# Mutating a minibinder against a Brassica zinc finger protein

The target is a GRF-type zinc finger domain-containing protein from Brassica: MTDPYYADVKQHRRDADWRDCVLYAHHKIPKKCTCGGPIRLGTDEQGVSYYECKEFQDDGFHIRHRCFDAIEEELEELKEEVADQAKSRMKMEDEIKKMREEINLLKEFVKCPRCLINVLCYV

The starting design is an 89-residue minibinder: SVIEIIISRKEYRKLTEKQLKKFEKLSDKEEKEIIKEAKRILKKNDKVDVKDEKGNVLARLSKKLLKKPKNKALIFHVYHVLYLLKKYQ

The target site includes a helical stretch bearing Trp18, Arg19, Val22 and Leu23, followed by His26 and His27 in a loop. It also takes in the loop from Gln57 to His62, a strand containing His65, and an acidic helical surface from Asp69 to Glu80.

All structures and binding effects here are computed, and however plausible they look, none has been measured. Each variant mutates the working design, the best binder so far, and is compared with it.

## Asp52Ala

The binder's Asp52 lies in a loop and has no lasting contact with the target. When this variant is assessed, its predicted binding is far weaker than the working design's. No reliable pose emerges, so contacts cannot explain the loss. The aspartate may help hold the binder's own loop in shape.

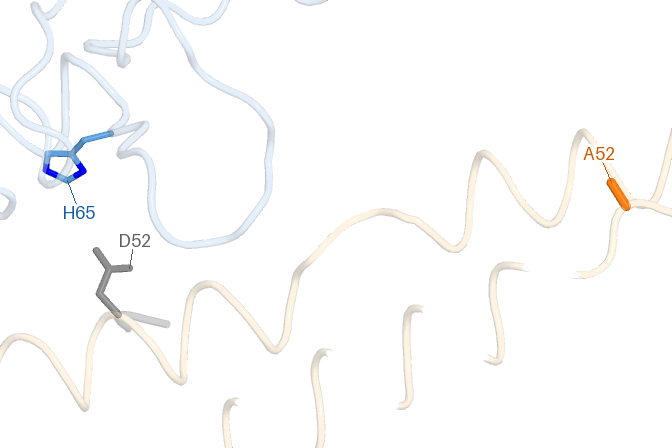
Asp52Ala overlaid on the earlier design's pose near target His65, with the old side chain gray, the new one orange and target residues blue. Dashes in these pictures mark polar contacts in a single prediction; the description keeps to bonds found in a majority of the models.

## Glu24Arg

Glu24, in the binder's first helix, forms a salt bridge with target Arg19. Compared with the working design, Glu24Arg is predicted to roughly preserve affinity. The bridge gives way to two neighboring positive charges, apparently at little cost, perhaps because water screens them. Glu24 stays.

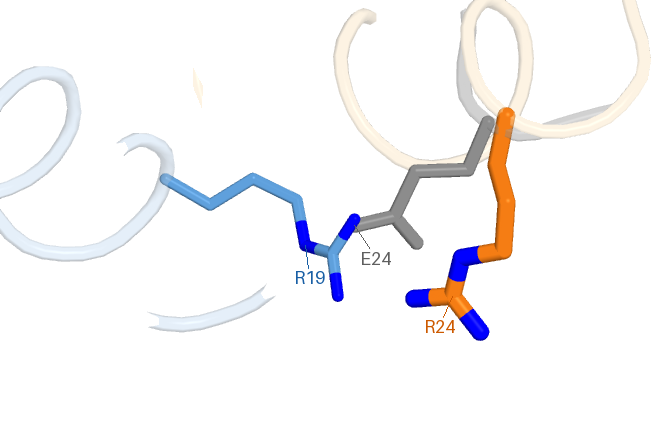
Glu24Arg beside target Arg19.

## Leu58Phe

Leu58, on the binder's third strand, rests against target His26 and hydrogen-bonds to it through the backbone. Introduce Leu58Phe and predicted binding improves. Both contacts persist, and an aromatic ring may suit the histidine better. Nearby, binder Arg9 trades target Glu73 for His27, and binder Arg13 moves near target Lys28. This becomes the working design.

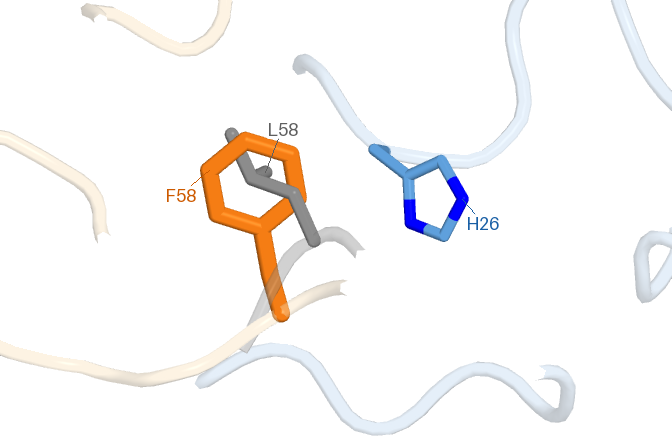
Leu58Phe beside target His26.

## Lys54Asn + Phe58Leu

The binder's loop residue Lys54 pairs with target Asp69 and Glu72, while Phe58 lies against target His26. This variant's computed binding is weaker than the working design's. Asn54 hydrogen-bonds to target Asp69 and Arg66 but forms no salt bridges, and Leu58 still touches His26. Losing the charge, the ring or both could be responsible.

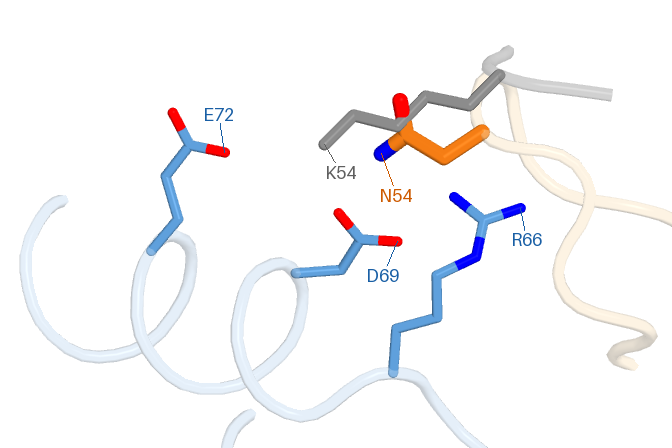
Lys54Asn with target Arg66, Asp69 and Glu72.

## Arg13Ser

Arg13, in the binder's first helix, leans on target Tyr24 and His27, close to the positive Lys28. Relative to the working design, Arg13Ser is predicted to enhance affinity. Serine only grazes target Leu23 and His27, so relief of charge repulsion or crowding probably outweighs the lost packing. Ser13 joins Phe58 in the working design.

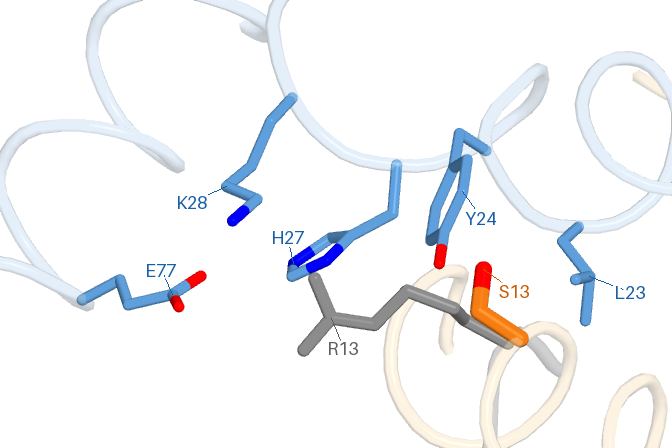
Arg13Ser with target Leu23, Tyr24, His27 and Lys28.

## Phe58Leu

Binder Phe58 now touches target His26 through packing alone. Restore leucine and the result is a steep decline in predicted binding. Leu58 touches His26 and regains the backbone hydrogen bond, while binder Arg9 swaps target His27 for a salt bridge with Glu73. These polar gains seem to be worth less than the ring and the arrangement it supports.

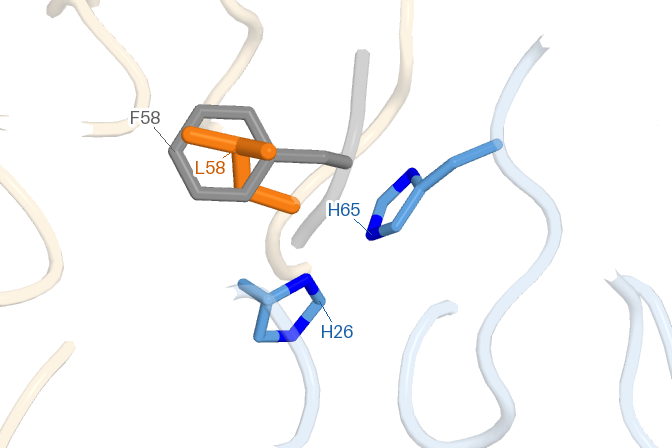
Phe58Leu with target His26 and His65.

## Leu65Val + Phe76Lys

Leu65, in the binder's third helix, meets target Phe61, and Phe76, in the fourth, covers target Trp18 and Val22. Modelled binding for this variant is weaker than for the working design. Val65 scarcely reaches Phe61, and Lys76 brings a charge to the nonpolar Trp18 and Val22. Either change could weaken hydrophobic packing.

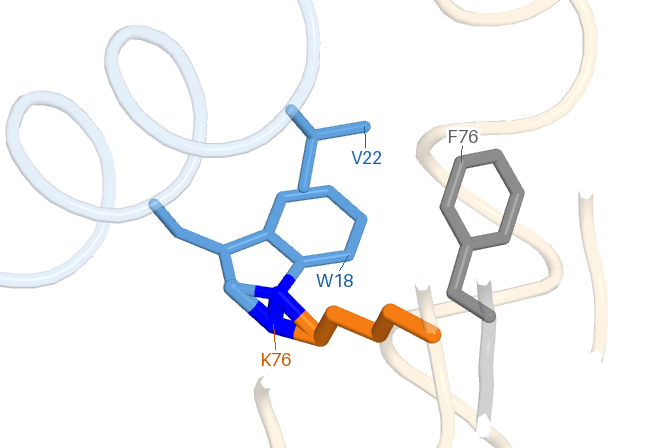
Phe76Lys with target Trp18 and Val22.

## Arg9Leu

Arg9, in the binder's first helix, hydrogen-bonds to the target's His26 backbone and to His65, and lies against both as well as His27. Arg9Leu is predicted to reduce affinity sharply against the working design. Leucine retains only the packing against His26. Its side chain cannot form hydrogen bonds, which likely accounts for much of the loss.

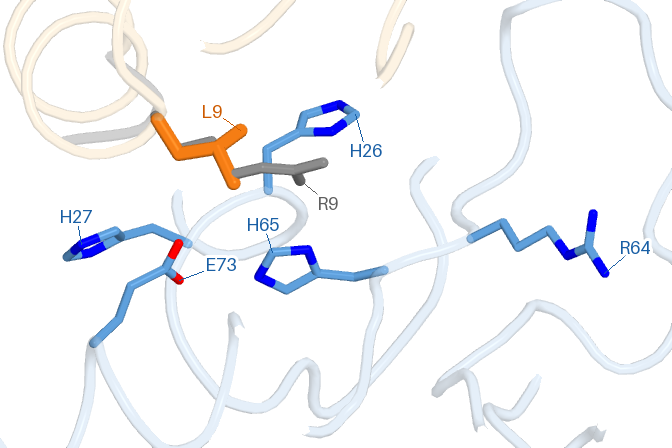
Arg9Leu with target His26, His27 and His65.

## Arg9His

Binder Arg9 links target His26 and His65 with hydrogen bonds. Put histidine there and predicted binding falls a long way. His9 touches target His27 and Glu73 but makes neither bond. Polarity alone seems insufficient without arginine's reach.

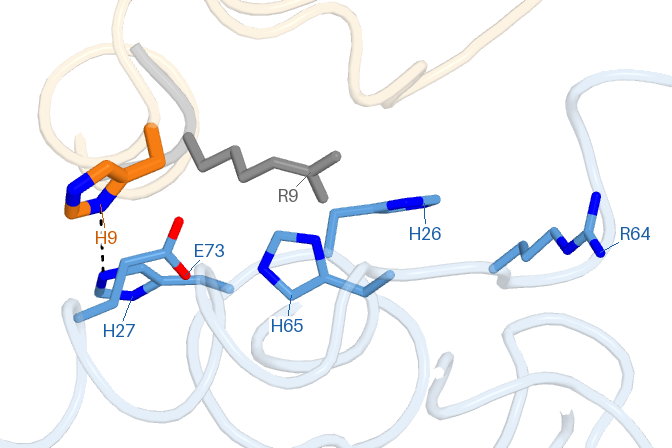
Arg9His with target His26, His27, His65 and Glu73.

## Arg9Thr

The long side chain of binder Arg9 contacts target His26, His27 and His65. The threonine variant's computed binding is much weaker than the working design's. Thr9 only brushes target His26, His27 and Glu73, its hydroxyl presumably sitting too close to the helix to replace arginine's bonds.

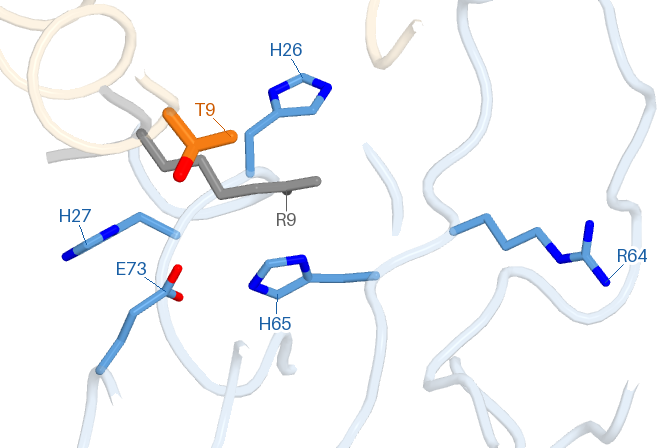
Arg9Thr with target His26, His27, His65 and Glu73.

## Lys54Tyr + Phe76Leu

Binder Lys54 bridges to target Asp69 and Glu72, and binder Phe76 sits on target Trp18 and Val22. Compared with the working design, this pair is predicted to reduce affinity greatly. Tyr54 hardly touches the two acidic residues, while the smaller Leu76 keeps both partners. The lost salt bridges are a plausible cause, but the two effects cannot be separated.

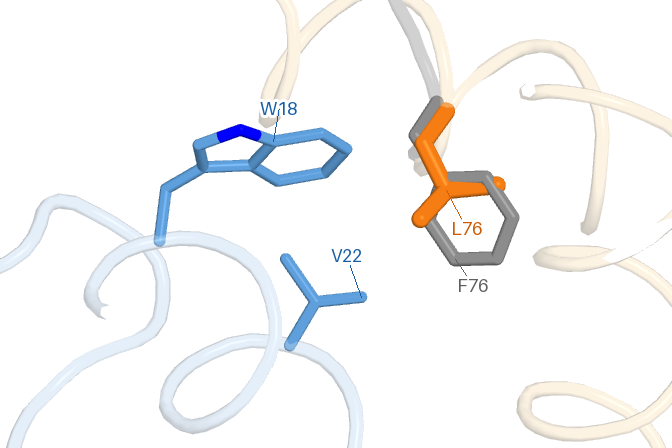
Phe76Leu with target Trp18 and Val22.

## Thr16Glu

Thr16, in the binder's first helix, rests on target Leu23. Introduce Thr16Glu and predicted binding hardly shifts. Glu16 makes only glancing contacts, while binder Glu17 leaves Leu23 and hydrogen-bonds to target Tyr24. Small losses and gains may cancel, and the working design keeps Thr16.

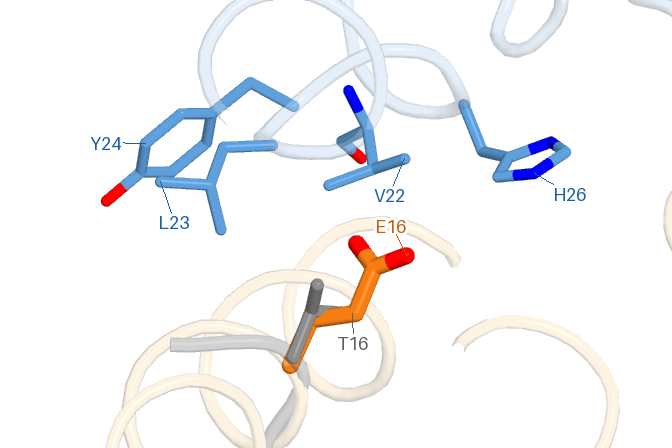
Thr16Glu with target Val22, Leu23, Tyr24 and His26.

## Leu74Glu

Leu74, in the binder's fourth helix, touches target Phe61. This variant's modelled binding is on par with the working design's. Glu74 still meets the ring, possibly through its methylene groups with the charge facing water. The mutation is not carried forward.

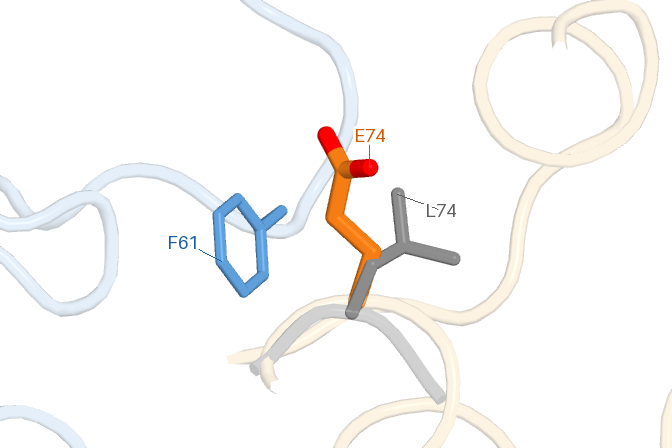
Leu74Glu beside target Phe61.

## Leu20Tyr + Phe76Val

Leu20, in the binder's first helix, nestles among target Trp18, Arg19, Val22 and Leu23, and binder Phe76 also touches Trp18 and Val22. Together, the mutations are predicted to reduce affinity relative to the working design. Tyr20 loses Val22, Val76 loses Trp18, and binder Glu24 loses its salt bridge. Enlarging one side chain while shrinking the other probably spoils the fit, though neither can be singled out.

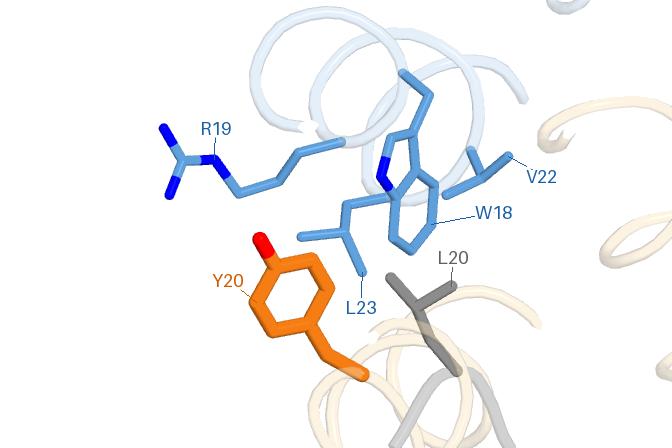
Leu20Tyr with target Trp18, Arg19, Val22 and Leu23.

## Arg9Val

Binder Arg9 packs against target His26, His27 and His65, hydrogen-bonding to the first and last. Substitute valine and the outcome is a large drop in predicted binding. Val9 touches target His27 and Glu73 but, being short and nonpolar, appears unable to tie His26 to His65.

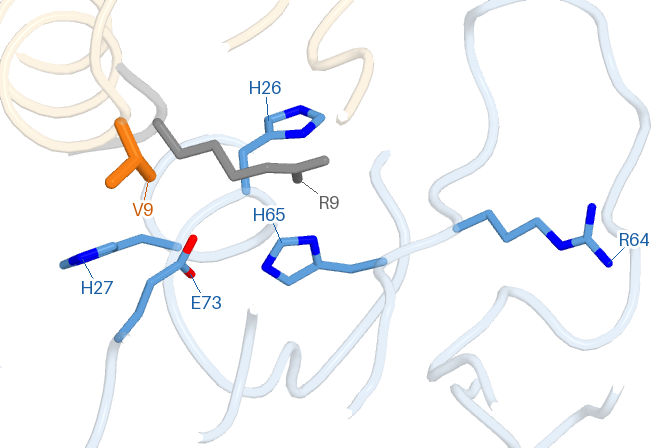
Arg9Val with target His26, His27, His65 and Glu73.

## Arg9Tyr

Binder Arg9 reaches both the target's His26 backbone and His65. With tyrosine there, computed binding is far weaker than the working design's. Tyr9 touches target His27 and Glu73 and hydrogen-bonds to Glu76, while binder Arg60 loses its backbone bond to target Gly60. A long side chain bonding elsewhere seems to be no substitute.

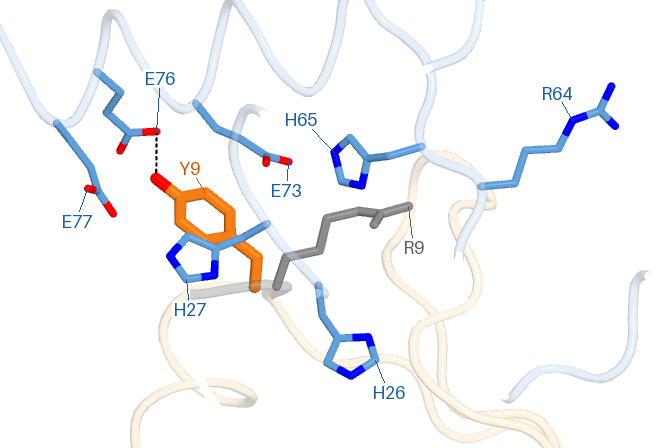
Arg9Tyr with target His26, His27, His65, Glu73 and Glu76.

## Thr16Ile + Leu65Ile

Binder Thr16 contacts target Leu23, and binder Leu65 contacts target Phe61. Compared with the working design, the pair is predicted to enhance affinity. Ile16 covers target Val22 as well as Leu23, and Ile65 reaches target Asp59 as well as Phe61. Broader packing is the likely reason, although neither mutation is tested alone. Both are carried forward.

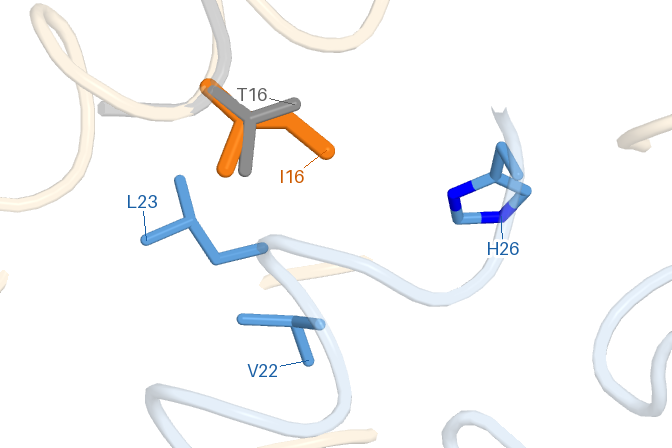
Thr16Ile with target Val22, Leu23 and His26.

## What the target wants from a binder

The best design overall carries Arg13Ser + Thr16Ile + Leu58Phe + Leu65Ile. Its interface is modelled with confidence, and it is predicted to bind far more strongly than the starting design.

Its sequence is: SVIEIIISRKEYSKLIEKQLKKFEKLSDKEEKEIIKEAKRILKKNDKVDVKDEKGNVFARLSKKILKKPKNKALIFHVYHVLYLLKKYQ

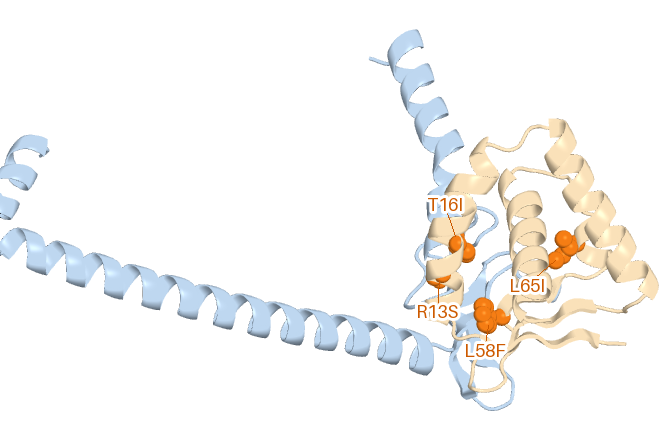
The final complex, with the target pale blue, the binder pale orange and side chains that differ from the start shown as orange spheres.

Around the target's histidines, the predictions favor arginine at binder position 9, bonding to the His26 backbone and His65, and an aromatic ring at 58 against His26. All five replacements for Arg9 fare much worse. At 13, near target Lys28, small, neutral serine is preferred to arginine.

On the target's nonpolar patch of Trp18, Val22 and Leu23, the predictions favor binder Ile16, Leu20 and Phe76, with Ile65 against target Phe61. They also favor a positive Lys54 facing target Asp69 and Glu72. These preferences are less certain because they come from paired mutations. Binder Arg60, Lys68 and His77 grip the target's Gln57 to Phe61 loop in the model but remain untested.

Binder positions 24 and 74 tolerate the charge changes tried, and 16 accepts glutamate. The predictions argue against replacing Arg9, returning position 58 to leucine, or trimming Asp52 to alanine, even though that aspartate starts with no lasting target contact.